Designing a minibinder against a hydrogenase maturation protease

The site on this hydrogenase maturation protease, from an Anaerolineae bacterium, posed a problem of mixed chemistry. Leucines and valines lay among charged side chains and loop backbone, so a binder had to cover greasy surface without leaving polar groups stranded. All structures and binding changes described here were computed, not measured.

Target sequence: MTGAGDTLVLGIGNVLLADEGVGVHVATLLEGRLAGVPGLSVLDGGTLGLELLGPIEDAQQLIVVDCMRAGRAAGSVTVLRDREATEWTTGRVTAHDLGLPSVFALAQLRGWQPRRVAVVGVEPDRLEPSLSLSPPVERGALEAAEQVMDLLRQWEVLSPKPADRLRNGPATPAAPPLGDR

Starting binder, 71 residues: PRRYKLNIHVRDGRLRGLALVDEDGNVIDESAPLDLDADSPEAVESAQAYHEFLQRKYPRARISERVVVLD

Modelled complex:
């Protein structure tokens, strides 16, 4: 990763519990696509707790990718921003790391004041031990990756998406048919 | 301590191997070849057992797991 991150994309979850690992899967998908972008780090945080405090506190802009039970169909992607994102991340202390304070809540107590926070959540279907995502969450992971890319464009961390171009562009106008007058 | 990744290599729905990789992508340690259904308890147990083995062999390493689909 180049540069101390102004922006952090953080994937969290346990890849040994099927869809619970979707955040890490998304971070893995994005790692190559976002390599070398100035001021941007992608971190697969797994189930790590306090080890994330440093990377989080260094970030001025944070995108968290995780599984999220929002009462929607399996594989659905929900994007939360700013106050809603902060409230969701703080409220998860007991879901991921029982007995320890939320790393996000601790960062706030230590003075972390990010400019922007977002959560990209994928509704799980299957949480039992498995190395595979369920089919709907596999699709949700791809959608979640694109939502992260869109947020990074909105935050001007990435350049705007290229316009439809040469492969779909109009053919060069043909010369008039020789046979027609 | 540097961060390392335990790559859980999956192809065609099957666990094929496990590799400890540093931040530069260098393979530091790897399992023998595997062929286990990725949905099976044996595949999960193999990944867990190898992670525990690596923690003993490299006690200062910080290891996170990820699934790498090989296609």
């Amino acid at each position: 990763m180049t540069g101390a991150g102004d922006t952090l994309v953080l994937g969290i979850g346990n890849v040994l519990l099927a869809d619970e690992g979707v955040g890490v899967h998304v971070a893995t998908l994005l790692e190559g696509r976002l390599a070398g972008v100035p001021g941007l780090s992608v971190l697969d945080g797994g189930t790590l707790g306090l080890e994330l405090l440093g990377p989080i506190e260094d970030a001025q802009q944070l995108i968290v990718v995780d599984c999220m039970r929002a009462g929607r169909a399996a594989g659905s992607v929900t994007v939360l921003r700013d106050r809603e994102a902060t409230e969701w991340t703080t409220g998860r202390v007991t879901a991921h790391d029982l007995g320890l304070p939320s790393v996000f809540a601790l960062a706030q107590l230590r003075g972390w004041q990010p400019r922007r926070v977002a959560v990209v959540g994928v509704e799980p279907d299957r949480l039992e031990p498995s190395l595979s995502l369920s089919p709907p969450v596999e699709r949700g992971a791809l959608e979640a990756a694109e939502q992260v890319m869109d947020l990074l464009r909105q935050w001007e961390v990435l350049s705007p998406k290229p316009a439809d171009r040469l492969r779909n562009g109009p053919a060069t106008p043909a010369a008039p048919p020789l046979g027609d007058r | 301590p540097r961060r390392y990744k335990l790559n859980i290599h999956v192809r065609d729905g099957r666990l094929r191997g496990l590799a400890l990789v540093d931040e530069d992508g260098n393979v530091i340690d790897e399992s023998a070849p595997l062929d286990l259904d990725a949905d099976s308890p044996e595949a999960v147990e193999s990944a867990q057992a190898y992670h525990e083995f690596l923690q003993r062999k490299y006690p200062r390493a910080r290891i996170s797991e990820r699934v790498v689909v090989l296609d």

The starting design, the initial running best, met the target loop from P129 to S132 with its first two strands, a loop and a helix. Its fourth strand ran past target V15, L16, E31, D44 and E51.

The first design carried L15N/E65D. Binder L15, in strand 2, had rested against target L131, and E65, in strand 4, against target L16. In this binder, the pair was predicted to reduce binding sharply. No reliable bound arrangement emerged. Both substitutions put short polar groups where carbon chains had met leucines, a plausible cost, though their shares could not be separated.

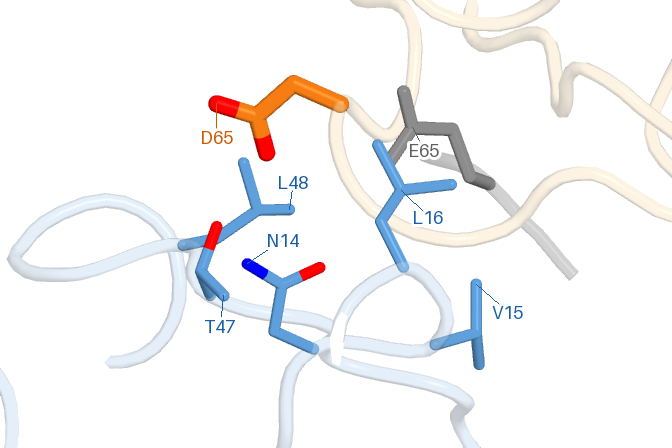
E65D overlaid on the earlier pose near target N14, V15 and L16, with the old side chain gray, the new one orange and the target blue. In every panel, a dashed line is a polar contact in that particular model; only those that persist from model to model count as bonds in the text.

A47R changed a helix residue that had only grazed target L16. The variant was predicted to bind far worse, and it could not be placed on the target with confidence. A long, charged arginine probably did not fit the hydrophobic space beside that leucine.

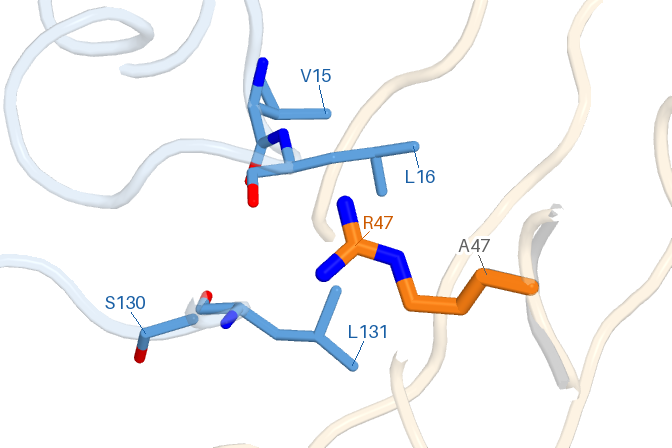
A47R overlaid on the earlier pose, with target V15, L16, S130 and L131.

Next came A43D, one helical turn earlier, where the alanine had leaned on target L131. It was expected to hurt binding badly, and again no dependable pose was found. Pressing a carboxylate against leucine would strip away its water without supplying a polar partner, which likely explained the loss.

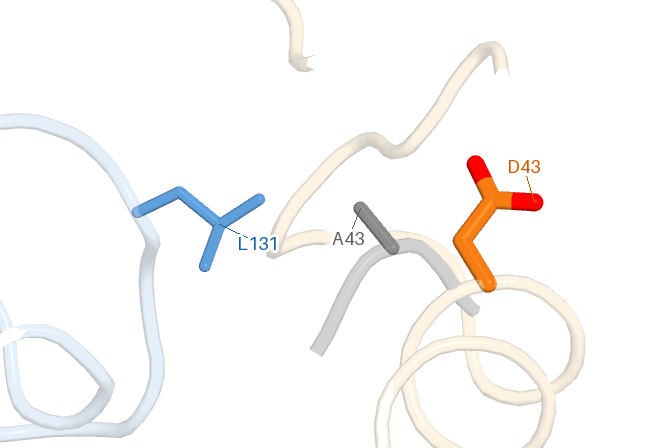
A43D overlaid on the earlier pose beside target L131.

The design I8V/D39Y/E65K altered three contacts. Binder I8 had touched target L131, and E65 target L16, while the loop residue D39 had formed a salt bridge with target R126 and hydrogen bonds with S130 and S132. As a variant of the running best, it was a far weaker binder in the prediction. V8 and K65 still reached their leucines, but Y39 merely lay against target S132. Losing the aspartate's polar network was the likeliest cause, although D39Y was never tried alone.

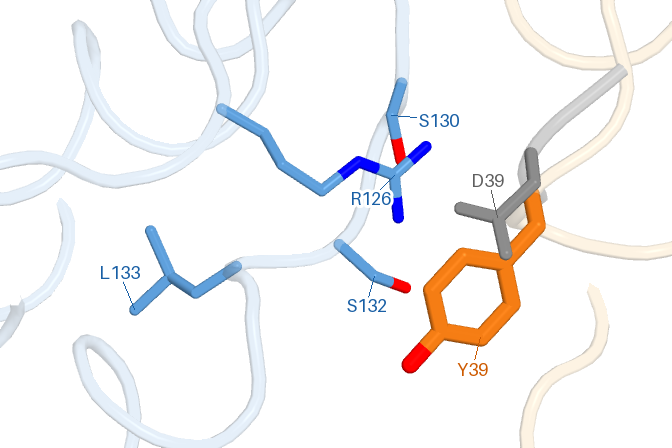
D39Y with target R126, S130, S132 and L133.

In V44I/S64R, the binder's helix valine had sat against target P129, S130 and L131, and its strand 4 serine had hydrogen-bonded to target D44. These substitutions reduced predicted binding. I44 additionally reached target L16, and R64 bonded to the backbone of target D44 and paired with E51, but binder A43 lost its contact with target L131. The larger side chains may have gained their contacts by disturbing the fit nearby.

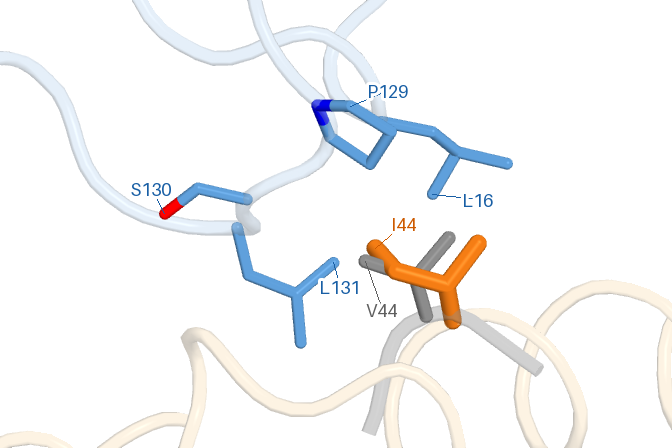
V44I with target L16, P129, S130 and L131.

I8A/S64G trimmed the strand 1 isoleucine that met target L131 and the serine bonded to target D44. This variant was computed to bind worse. A8 scarcely reached the leucine, G64 made no lasting contact, and binder E65 came away from target L16. Lost hydrophobic cover, the missing hydroxyl and a more flexible strand could all have contributed.

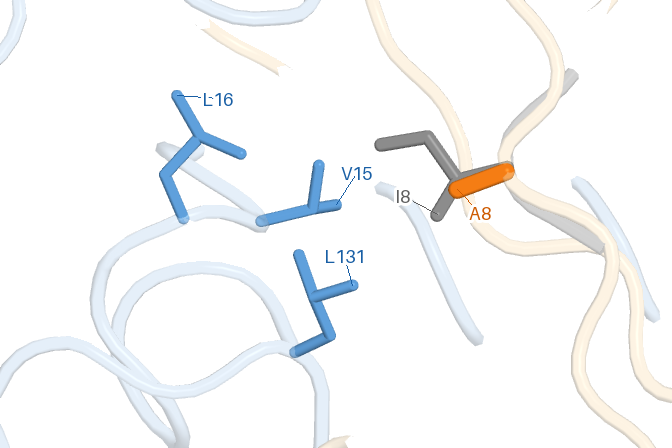
I8A with target V15, L16 and L131.

R62A replaced a strand 4 arginine that had lain along target E51 and formed a salt bridge with it. The substitution was predicted to help binding, and it became the running best. A62 still touched E51 without the charge pair. An exposed salt bridge often yields little once water is displaced and a flexible chain is immobilized, and alanine may have let the strand settle closer.

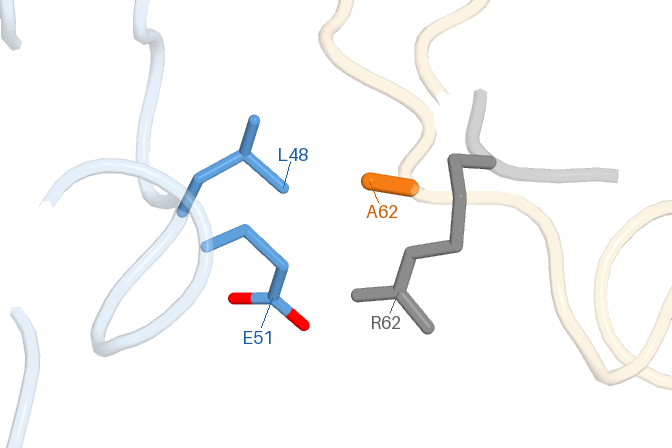
R62A with target L48 and E51.

R3I/I63D changed two residues at the margin of the interface. Binder R3, in strand 1, had brushed target L43, E51 and P55, and I63 had brushed target L48. Against the running best, this was modelled as a much weaker binder. The pose shifted: I3 held no steady contact, D63 remained marginal, A62 left target E51, and S64 lost both target L48 and its bond to the D44 backbone. An aspartate, poorly suited to strands, may have unsettled strand 4, but the two effects were not separated.

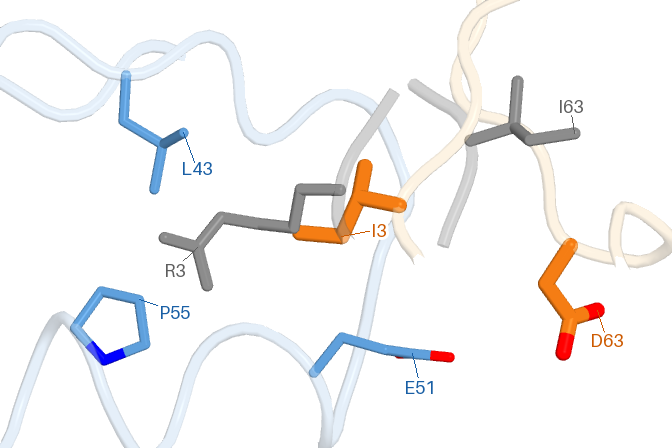
R3I/I63D with target L43, E51 and P55.

R3F/Y4W/A38D changed the same lightly engaged arginine, a neighboring tyrosine with no steady target contact, and a loop alanine whose backbone bonded to that of target L131. Together they boosted predicted binding, and all three were carried forward. F3 settled against target L43, L48, E51 and P55, a largely hydrophobic patch suited to a broad aromatic ring. D38 kept the backbone bond and added close contact with L131, while W4 stayed off the target. The phenylalanine offered the clearest explanation, though no design isolated it.

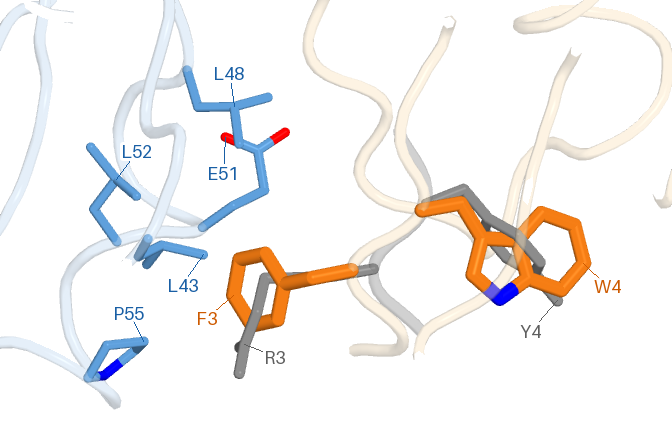
R3F/Y4W with target L43, L48, E51, L52 and P55.

N26R lay in a binder loop that had made no consistent contact with the target. The variant was predicted to bind better and became the running best. R26 did not engage the target either, so the contacts did not explain the gain.

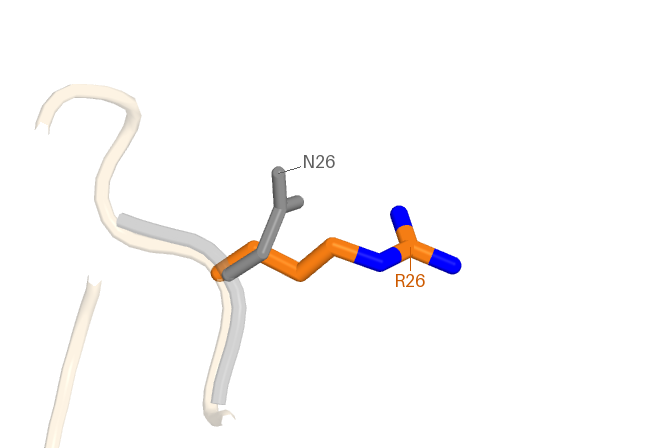
N26R, with no target residue close enough to be drawn.

Then came A43Q/R66V. Binder A43 by now only skimmed target L131, whereas R66, in strand 4, formed salt bridges with target E31 and D44. The pair was expected to hurt binding severely, and no trustworthy pose remained. Valine could not pair with either acid, and glutamine brought a larger polar group to the position where aspartate had fared poorly. Either change might have been enough.

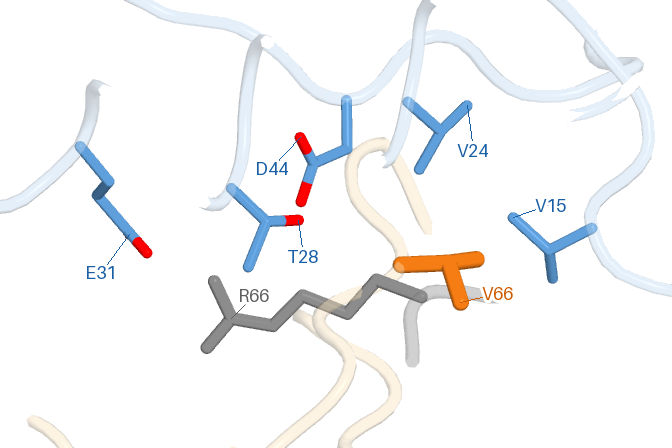
R66V overlaid on the earlier pose, with target V15, V24, T28, E31 and D44.

I63Y/S64L enlarged adjacent strand 4 residues. I63 had made glancing contact with target L48, and S64 had touched that leucine while bonding to the backbone of target D44. As a variant of the running best, it was predicted to be a far weaker binder. Y63 stayed peripheral, and L64 met target D44, G45 and L48 without the hydrogen bond. Binder P1 gained contact with target P55, but I8 lost target L131, and A62 lost target L48 and E51. The added bulk probably wedged the strand away.

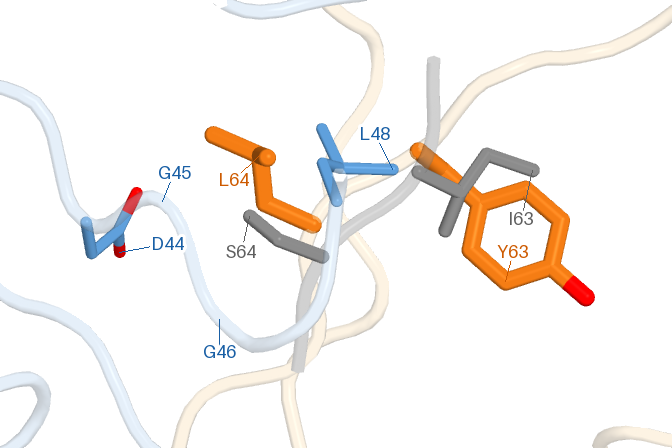
I63Y/S64L with target D44, G45, G46 and L48.

A62L changed the alanine that nestled against target L48 and E51. In this binder, it greatly reduced predicted binding. L62 kept only E51, while binder F3 lost target E51 and S64 lost target L48. Since the longer arginine had been tolerated in the starting design, shape probably mattered as well as size: a branched leucine may have crowded a space now shared with F3.

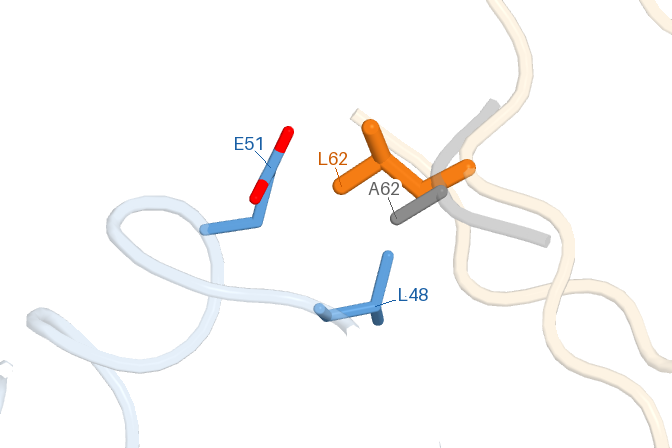
A62L with target L48 and E51.

In P1N/Q48M/S64L, the binder's terminal proline had just reached target E51, helix residue Q48 had rested on target L16, and S64 had held the target D44 backbone and L48. The variant was computed to bind far worse. N1 and M48 kept much the same contacts, but L64 touched only target L48, and A62 again lost both its partners. That repeated pattern pointed to S64L, although it was never tested alone.

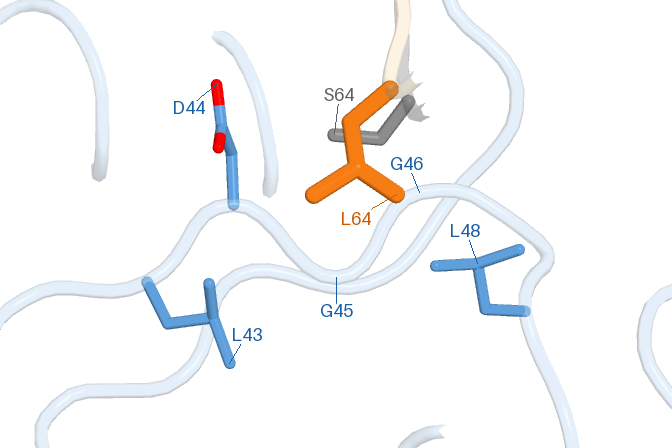
S64L with target L43, D44, G45, G46 and L48.

Q48M/E65M replaced two polar binder residues, one in the helix and one in strand 4, that both lay against target L16. The pair was predicted to help binding and became the running best. Both methionines kept that contact, and binder S64 drew closer to target D44. Flexible, nonpolar chains probably covered the leucine at less cost than an amide and a carboxylate. The result also suggested that Q48M had not driven the preceding loss.

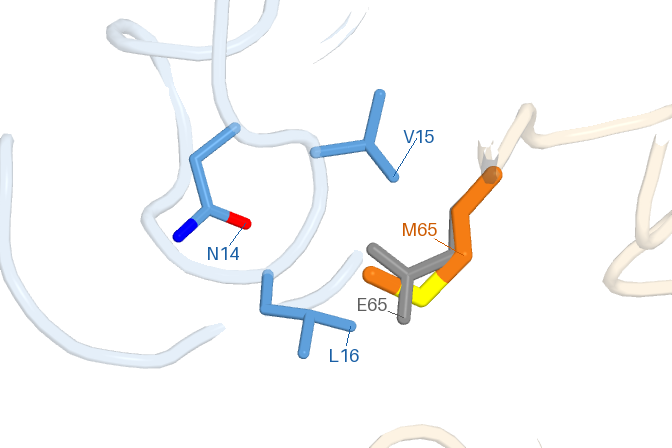
E65M with target N14, V15 and L16.

The best design overall combined R3F/Y4W/N26R/A38D/Q48M/R62A/E65M. It was predicted to bind far better than the starting design, with a confidently modelled interface.

Final binder: PRFWKLNIHVRDGRLRGLALVDEDGRVIDESAPLDLDDDSPEAVESAMAYHEFLQRKYPRAAISMRVVVLD

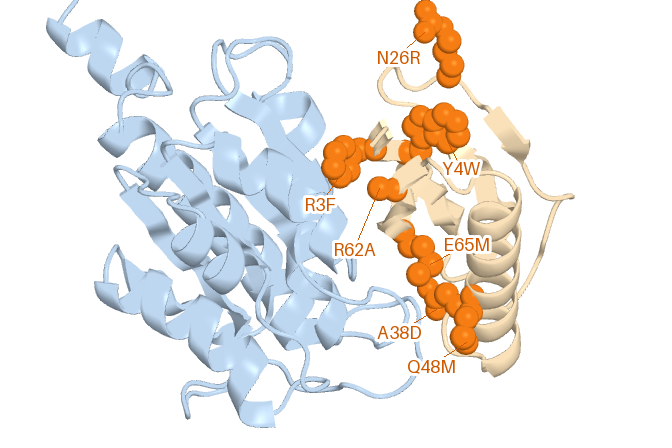
The final complex, with the target pale blue, the binder pale orange and side chains that differ from the start as orange spheres.

The predictions favored hydrophobic cover for the target's hydrophobic patches. Binder I8, L15 and V44 surrounded target L131, methionines at 48 and 65 flanked target L16, V67 met target V15 and H25, and an aromatic F3 spanned target L43, L48 and P55. Polar anchors accompanied this cover: binder D39 held target R126, S130 and S132, the D38 backbone bonded to target L131, K5 paired with target E31, and R66 paired with both E31 and D44. Several of these preferences rested on grouped substitutions, and K5 and V67 were never varied.

Close to target L48, the predictions favored small binder residues, with alanine at 62 and a hydrogen-bonding serine at 64. They argued against leucine at either position, against replacing the alanines at 43 and 47 with charged residues, and against designs that gave up the D39 or R66 charge pairs.